Designing a nanobody against a Sulfurimonas DUF167 protein

The target is a DUF167 domain-containing protein from Sulfurimonas sp., possibly one domain of it. Its site combines strands, a loop and neighbouring helical residues.

Target sequence: MKAKNLKHLFYEWQGDILVLNILGTPAAKRDVVGKVKGNQLKVSVKAQPVAGRATDYMVAFLAKEFGIKISDFEVVYGRESIHKQLRIKAPKKLPKEIKYE

Starting nanobody: QVQLVESGGGLVQAGGSLRLSCVVSGSDYDVDRTGWYRQAPGKQRELVAAIPGSGNKFYVDSVKGRFTISKDNAKKTVYLQMNSLKPEDTADYFCNLGDRFNFRKQVWGQGTQVTVSS

A model of the two together, with the target as the first chain:
């Protein structure tokens, strides 16, 4: 069986760094790591989409979800967009859609 | 101090092309955290394209196949080639640079206006 036919289009490992493509939903009712859509992982947060505040809030939320510090995150692009890429250093916990390499 | 300077905007007829440039000057910042945003009157600023240091470039669906982001690390410059322009592409275009160590810090350029007439 060729496991290589399965592609993870929304994330990539670069050593111990998880590079993660996100489709954000600000001003949501709940903070939730959602389902994969295309090449992005959907992430909802309660914070309003004002001047990057929703992204700052999302990083704090994901830090708890990944069991790491906010300082372990880089926002590669999209701090003021629903479309983001994050670099996440050595996450201790992962959503089920993401596998360790 | 880091500064971003956009250029290349202007008035163009639908179907035309423009190439935007964003020159990064100042401190030792990495162009790999650079993206192009646009803001039309009365709308929120939206990410149009981004070029990470590794991995795939990002394009919003409305510009895929028409716009190409590229970079020249030696010149500290990021480009946005815009082909097949449409009136809905009319906006003020800004480049943005994120800080590697403090994700809350970012730098914006002054913007360059693109006006696409029918």
């Amino acid at each position: 069986m060729k496991a290589k036919n399965l592609k993870h289009l929304f994330y990539e490992w670069q050593g111990d760094i998880l590079v993660l493509n996100i489709l954000g939903t600000p001003a949501a009712k709940r903070d939730v790591v959602g389902k994969v859509k295309g090449n992005q992982l959907k992430v909802s947060v309660k914070a309003q989409p004002v001047a990057g505040r929703a992204t700052d809030y999302m990083v704090a939320f994901l830090a708890k979800e990944f069991g790491i510090k906010i300082s372990d995150f880089e926002v590669v692009y999209g701090r003021e967009s629903i479309h983001k890429q994050l670099r996440i250093k050595a996450p201790k916990k992962l959503p089920k859609e993401i596998k360790y390499e | 101090q880091v500064q971003l300077v956009e250029s290349g905007g202007g008035l163009v007829q639908a179907g035309g092309s423009l190439r935007l440039s964003c020159v990064v000057s100042g401190s030792d910042y990495d162009v790999d955290r650079t993206g192009w945003y646009r803001q039309a009157p009365g709308k929120q600023r939206e990410l149009v394209a981004a070029i990470p240091g590794s991995g795939n470039k990002f394009y919003v669906d409305s510009v895929k196949g028409r716009f190409t982001i590229s970079k020249d690390n030696a010149k500290k410059t990021v480009y946005l080639q815009m082909n097949s322009l449409k009136p809905e592409d009319t906006a003020d275009y800004f480049c943005n640079l994120g800080d590697r160590f403090n994700f809350r810090k970012q730098v914006w350029g002054q913007g360059t206006q693109v006006t696409v007439s029918s």

Numbering runs sequentially along each chain, not by an antibody scheme. Mutations are always in the nanobody, and target residues are marked as such. All structures and changes in binding described here are computed predictions, not measurements.

At the start, CDR1 meets target Glu74 and Val76, CDR2 meets target Tyr77 and His83, and CDR3 reaches target Asp56, Val59, Ile70 and Arg79. Framework residues lie against target Tyr77, Glu80 and Ser81. Each design is built on and compared with the baseline, the best design so far.

1. What does R33Y + F58M + F103R do? Result: a large predicted loss. Tyr33 trades a salt bridge with target Glu74 for hydrogen bonds, and Met58 still packs on target Tyr77 and His83. In CDR3, Phe103 lies against target Asp56, Val59, Ile70 and Val75, whereas Arg103 finds no stable partner. Putting a charge on this largely nonpolar patch is a likely cause.

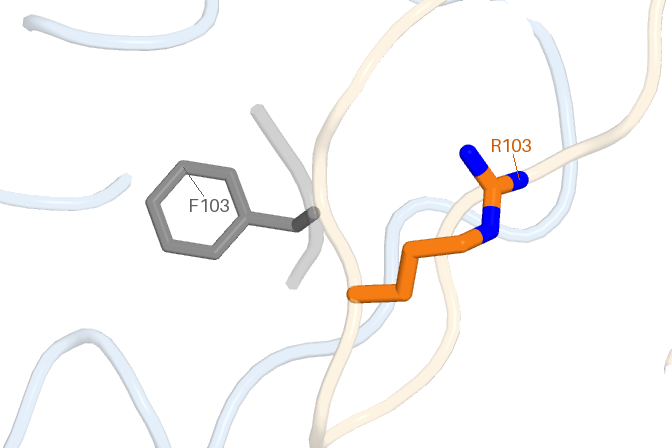
F103R, with the old binder laid onto the new pose and no target residue near enough to draw; close-ups show old side chains in gray, new ones in orange and target residues in blue. These views use one predicted model apiece and draw its polar contacts as dashes; some don't hold up in repeat predictions, and the text doesn't count them.

2. How does R33M + F58L + R100S fare? Result: it is expected to be a far weaker binder. It cannot be placed reliably, so its contacts are unknown. The mutations remove two positive charges near target Glu74 and the aromatic ring that meets target Tyr77 and His83.

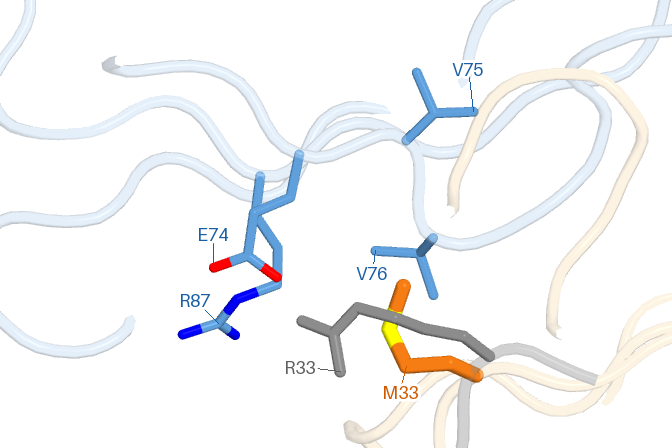
R33M overlaid on the earlier pose, with target Glu74, Val76 and Arg87.

3. What follows from F58K + F103H + Q106K? Result: a large predicted loss, with no dependable binding geometry. Two packing phenylalanines become polar, and lysine replaces the Gln106 that hydrogen-bonds to target Glu80. Any of the three could contribute.

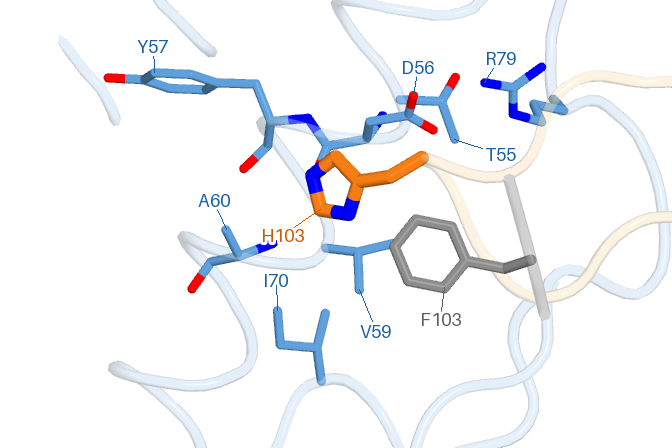
F103H overlaid on the earlier pose, with target Asp56, Val59, Ile70 and Arg79.

4. What is the effect of A50M + F103E? Result: a far weaker binder is expected, and its position is uncertain. Methionine may crowd target Tyr77, where the small Ala50 of CDR2 fits. Glu103 would bring a negative charge close to target Asp56.

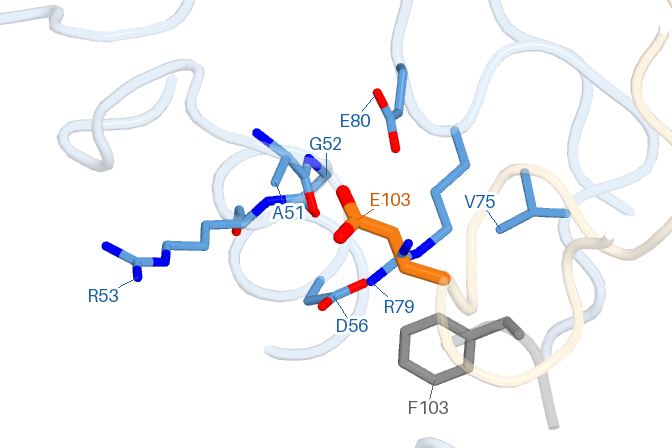
F103E overlaid on the earlier pose, with target Asp56, Val75 and Arg79.

5. What does N102V + Q106D do? Result: a predicted gain, and this becomes the baseline. Asn102 has no lasting contact, but Val102 packs on target Val59 and Ile70. Asp106 gives up the hydrogen bond to target Glu80 and forms a salt bridge with target Arg79, although it sits near Glu80's like charge. Nearby, Arg100 gains a salt bridge with target Glu74, and Asp99 a backbone hydrogen bond to target Arg79. Both mutations plausibly help.

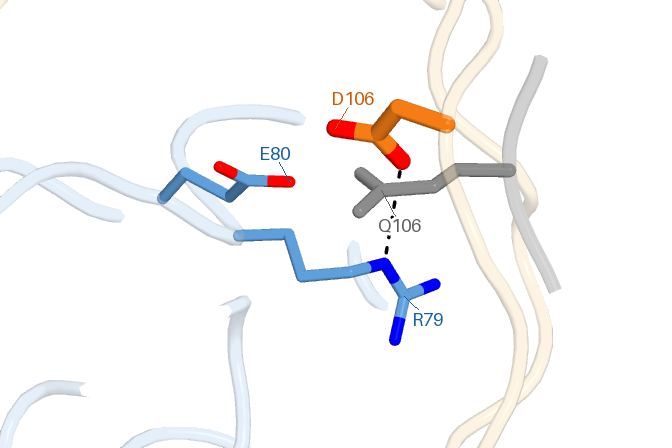
Q106D with target Arg79 and Glu80.

6. How does R33W + F58K + D106Y compare? Result: a large predicted loss, without a trustworthy model of the complex. The salt bridges from Arg33 to target Glu74 and from Asp106 to target Arg79 can no longer form, and Phe58 again loses its ring.

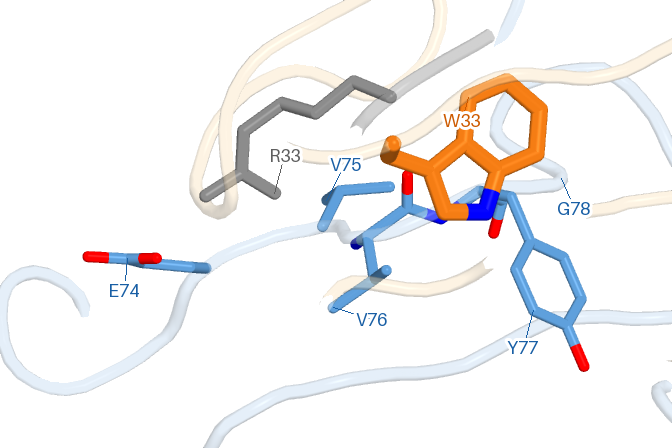
R33W overlaid on the earlier pose, with target Glu74, Val76 and Tyr77.

7. What happens with R100I + F101E + D106E? Result: it is expected to be a much weaker binder, and no reliable placement emerges. Ile100 cannot pair with the charge of target Glu74. Glu106 keeps its charge but is longer, and Glu101 adds another acid, so the loop may become too negative for a site containing target Glu74 and Glu80.

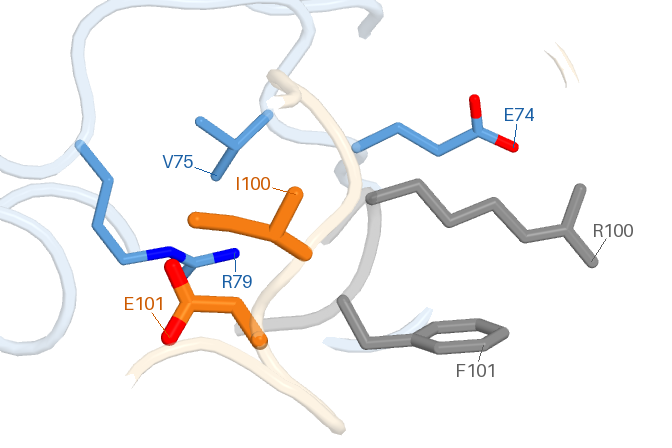
R100I + F101E overlaid on the earlier pose, with target Glu74, Val75 and Arg79.

8. What does S54Y + F101Q + D106Y bring? Result: the predicted loss is large. In CDR2, Tyr54 packs on target Gln14 in place of a hydrogen bond. Tyr106 rests on target Arg79 without a salt bridge, and Gln101 drops the backbone hydrogen bond to that arginine. Asp99, Arg100 and Phe103 also lose backbone bonds, and although Asp99 gains another, CDR3 appears less well seated.

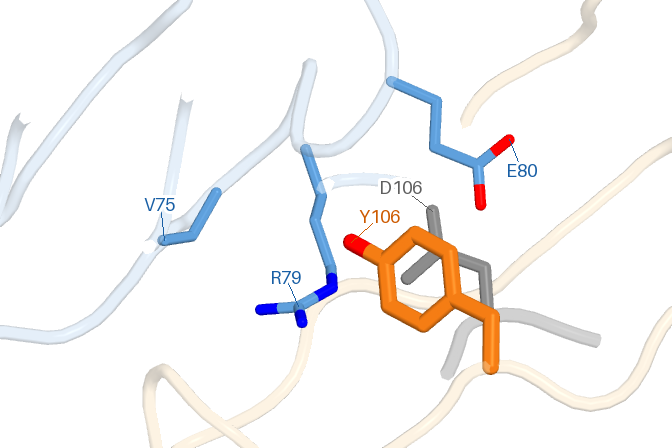
D106Y with target Val75, Arg79 and Glu80.

9. How does R33A + V102N fare? Result: a large predicted loss. Ala33 packs on target Val76 instead of pairing with target Glu74. Asn102 leaves target Val59 and Ile70 and only grazes target Phe73. The nanobody shifts, and backbone bonds from Asp99, Arg100 and Phe101 break, suggesting that the valine helps anchor CDR3.

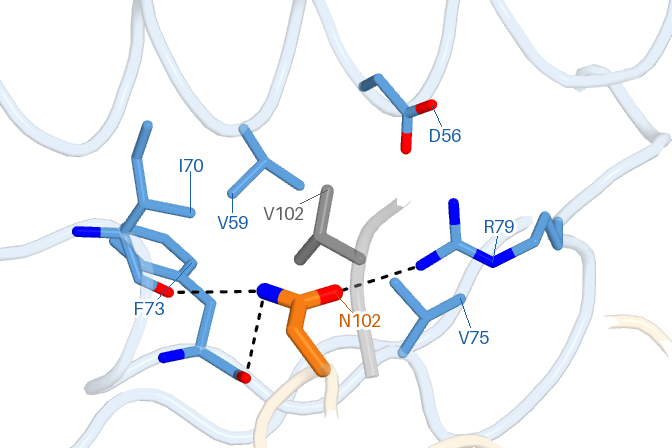
V102N with target Val59, Ile70 and Phe73.

10. What follows from P52F + F103R? Result: a far weaker binder is expected, with no convincing geometry. Pro52 in CDR2 only brushes target Val76 and Gln85, and a large ring may not fit there. Arginine again replaces the Phe103 that packs on target Asp56.

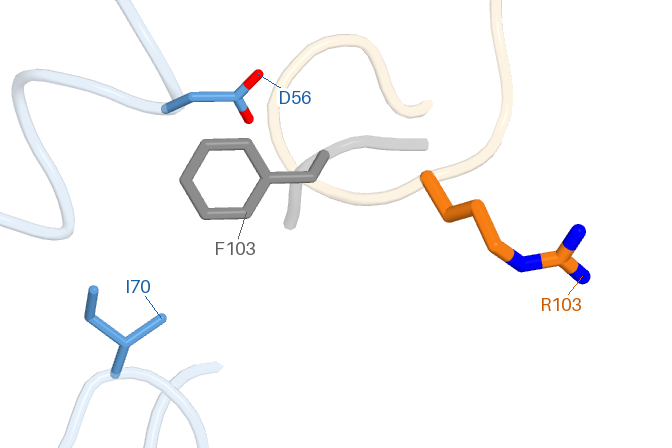
F103R overlaid on the earlier pose, with target Asp56 and Ile70.

11. What is the effect of G55P + D99A + R100V? Result: a predicted loss. CDR2 gains contacts, including Pro55 against target Asn21. However, Ala99 loses the backbone hydrogen bond to target Arg79, and Val100 keeps packing on target Glu74 but loses both the salt bridge and the backbone pairing with target Val75. The CDR3 losses seem to outweigh the additions.

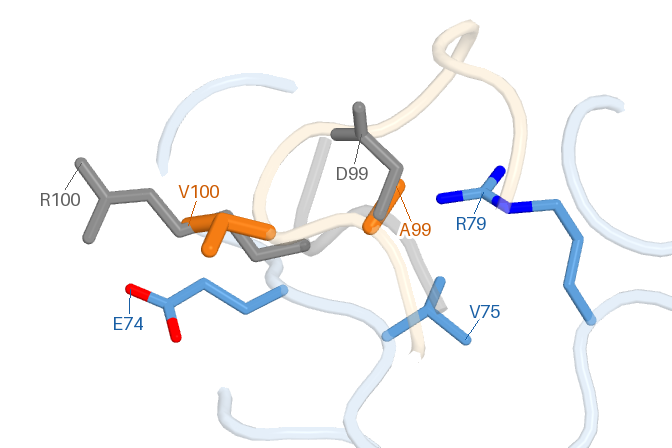
R100V + D99A with target Glu74, Val75 and Arg79.

12. What does G55Q + R100M do? Result: it is expected to be a much weaker binder. Gln55 adds a hydrogen bond to target Glu12 and packs on target Val19. Met100, like valine, touches target Glu74 without the salt bridge or the backbone pairing with target Val75. Phe101, Val102 and framework Trp108 lose contacts too, so the disturbance appears to spread along the loop.

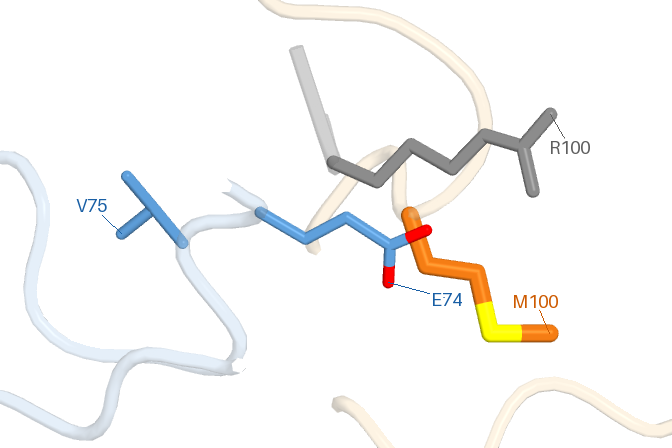
R100M with target Glu74 and Val75.

13. How does D32Y + R33A compare? Result: predicted binding is about unchanged, and the baseline stays. Asp32 in CDR1 hardly reaches target Val76, while Tyr32 packs on target Glu74, Val76 and Arg87 and hydrogen-bonds to the glutamate. Ala33 again exchanges its salt bridge for packing on target Val76. Arg33 is therefore replaceable here, which points toward V102N as the problem in design 9, unless Tyr32 is compensating.

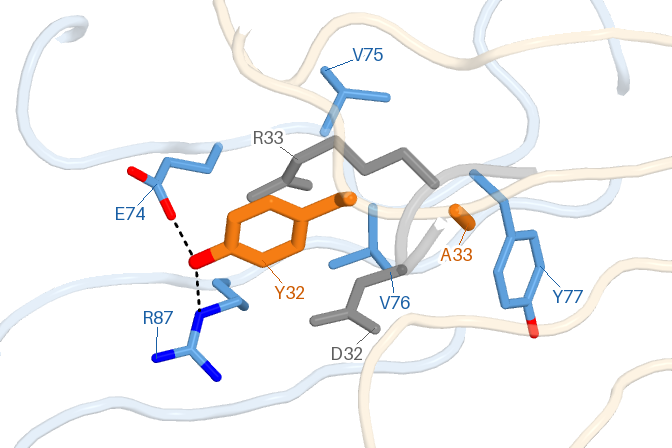
R33A + D32Y with target Glu74, Val76 and Arg87.

14. What happens with R100K + F101M? Result: no clear predicted change, and neither mutation is kept. Lys100 loses the salt bridge with target Glu74 but retains its packing and the backbone pairing with target Val75. Met101 preserves the backbone bond to target Arg79. Holding the backbone in place may matter more than the salt bridge itself.

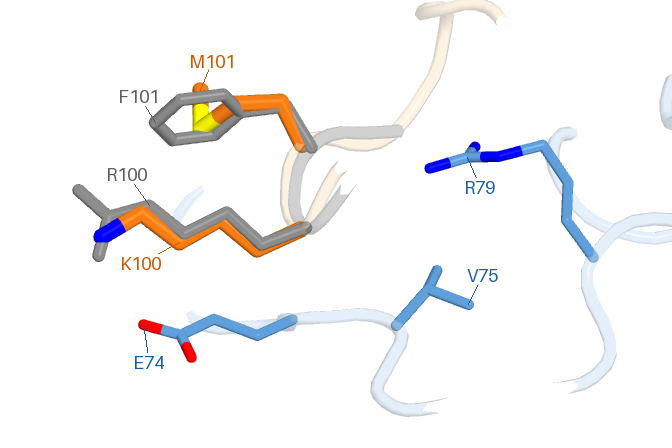
R100K + F101M with target Glu74, Val75 and Arg79.

15. What does P52T + K57P + G98S bring? Result: it is expected to be a stronger binder and becomes the baseline. Thr52 packs on target Tyr77 and Gln85, where proline makes only slight contact with the target. Ser98 in CDR3 lightly touches target Val75 to Tyr77 and Arg79, which glycine does not. Modest side chains may fill small gaps here. Position 57 has no steady contact before or after, so contacts reveal no role for it.

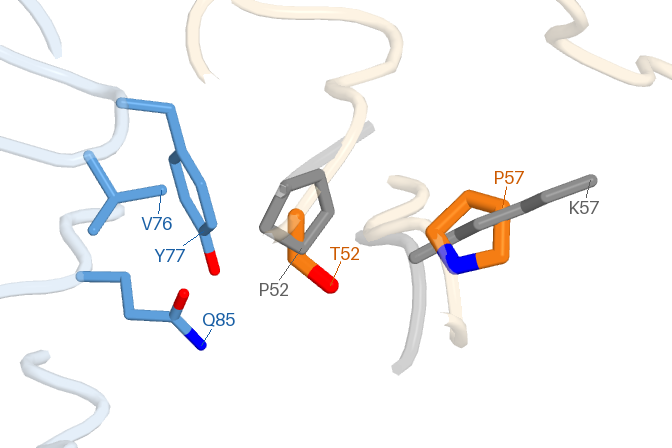
P52T + K57P with target Val76, Tyr77 and Gln85.

16. How does R33W + T52L + D99I fare? Result: a large predicted loss. The nanobody moves, and none of the new residues holds a contact. Thr52's packing and Asp99's backbone bond to target Arg79 disappear. Arg33 only skims target Val75 and Val76 in this baseline, so added bulk is a likelier problem there than lost charge.

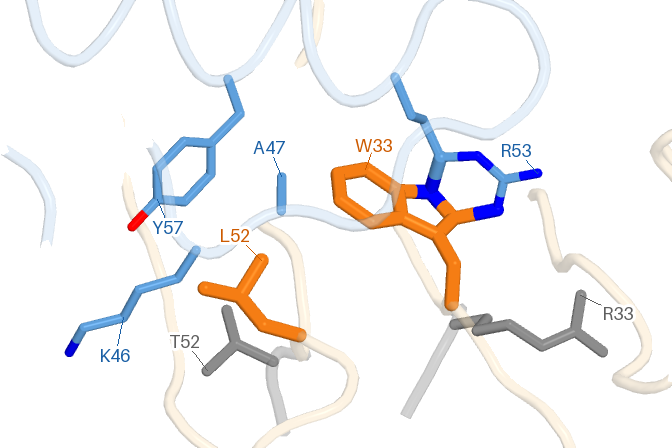
R33W + T52L, with the old binder laid onto the new pose, and target Lys46, Ala47, Arg53 and Tyr57.

17. What follows from A50G + S98L? Result: a much weaker binder is expected, and its placement is unreliable. Gly50 removes the methyl group that meets target Tyr77. Leu98 may be too large for the space that serine occupies beside the target strand.

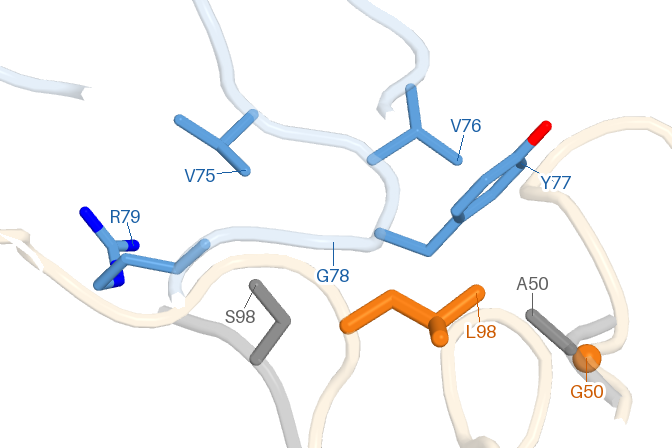
S98L + A50G overlaid on the earlier pose, with target Val75 to Arg79.

18. What is the effect of D32N + R33G + F101Y? Result: a predicted gain, and all three mutations are kept. Gly33 forms a backbone-to-backbone hydrogen bond with target Val76, perhaps because removing the side chain lets CDR1 approach. Asn32 sheds a negative charge and just reaches the same valine. Tyr101 retains the backbone bond to target Arg79. The new bond is a plausible explanation, though no mutation is tested alone.

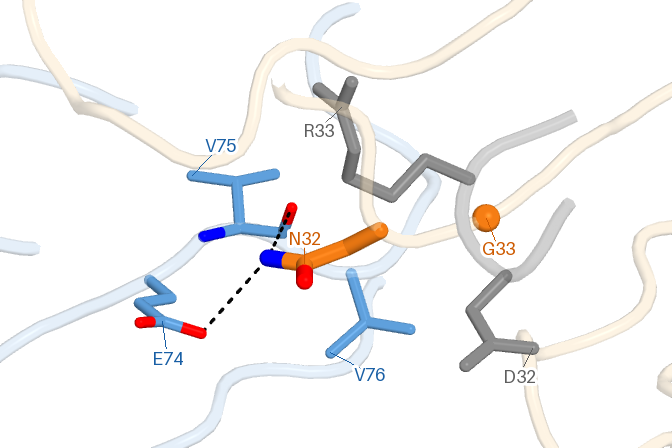
R33G + D32N with target Glu74, Val75 and Val76.

Design 18 is the best overall, carrying D32N + R33G + P52T + K57P + G98S + F101Y + N102V + Q106D. Its interface is modelled with confidence, and it is expected to be a far stronger binder than the starting nanobody.

Final sequence: QVQLVESGGGLVQAGGSLRLSCVVSGSDYDVNGTGWYRQAPGKQRELVAAITGSGNPFYVDSVKGRFTISKDNAKKTVYLQMNSLKPEDTADYFCNLSDRYVFRKDVWGQGTQVTVSS

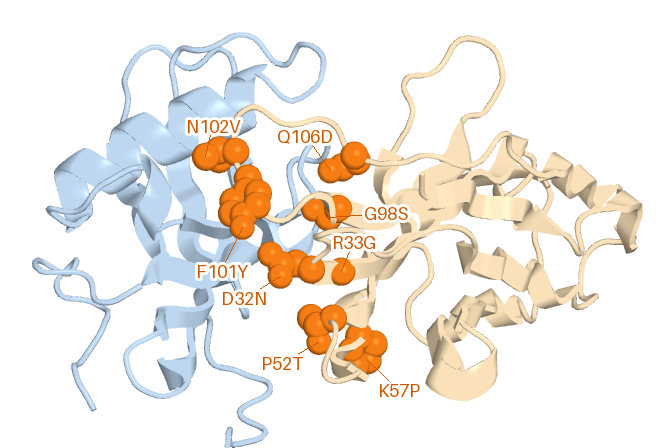
The final complex, with the target in pale blue, the binder in pale orange and side chains that differ from the start as orange spheres.

What does this target want from a binder? The predictions favor close backbone contact with its strand and loop. Gly33 bonds to target Val76, Ser98 and Arg100 to target Val75, and Asp99 and Tyr101 to target Arg79. This arrangement goes with compact residues at 33 and 98, aspartate at 99, arginine or lysine at 100, and an aromatic or methionine at 101.

They also favor nonpolar Val102 and Phe103 against target Val59, Ile70 and Asp56, and a short acid at 106 to pair with target Arg79. Leu47, Ala50, Thr52 and Phe58 surround target Tyr77, while framework Tyr37 and Trp108 cover target Glu80.

Because mutations come in groups, the cautions are inferences. The predictions argue against polar or charged residues at 102 and 103, uncharged ones at 100, bulk at 33, 50, 52 or 98, replacing Phe58, and adding peripheral contacts at the expense of the CDR3 backbone bonds.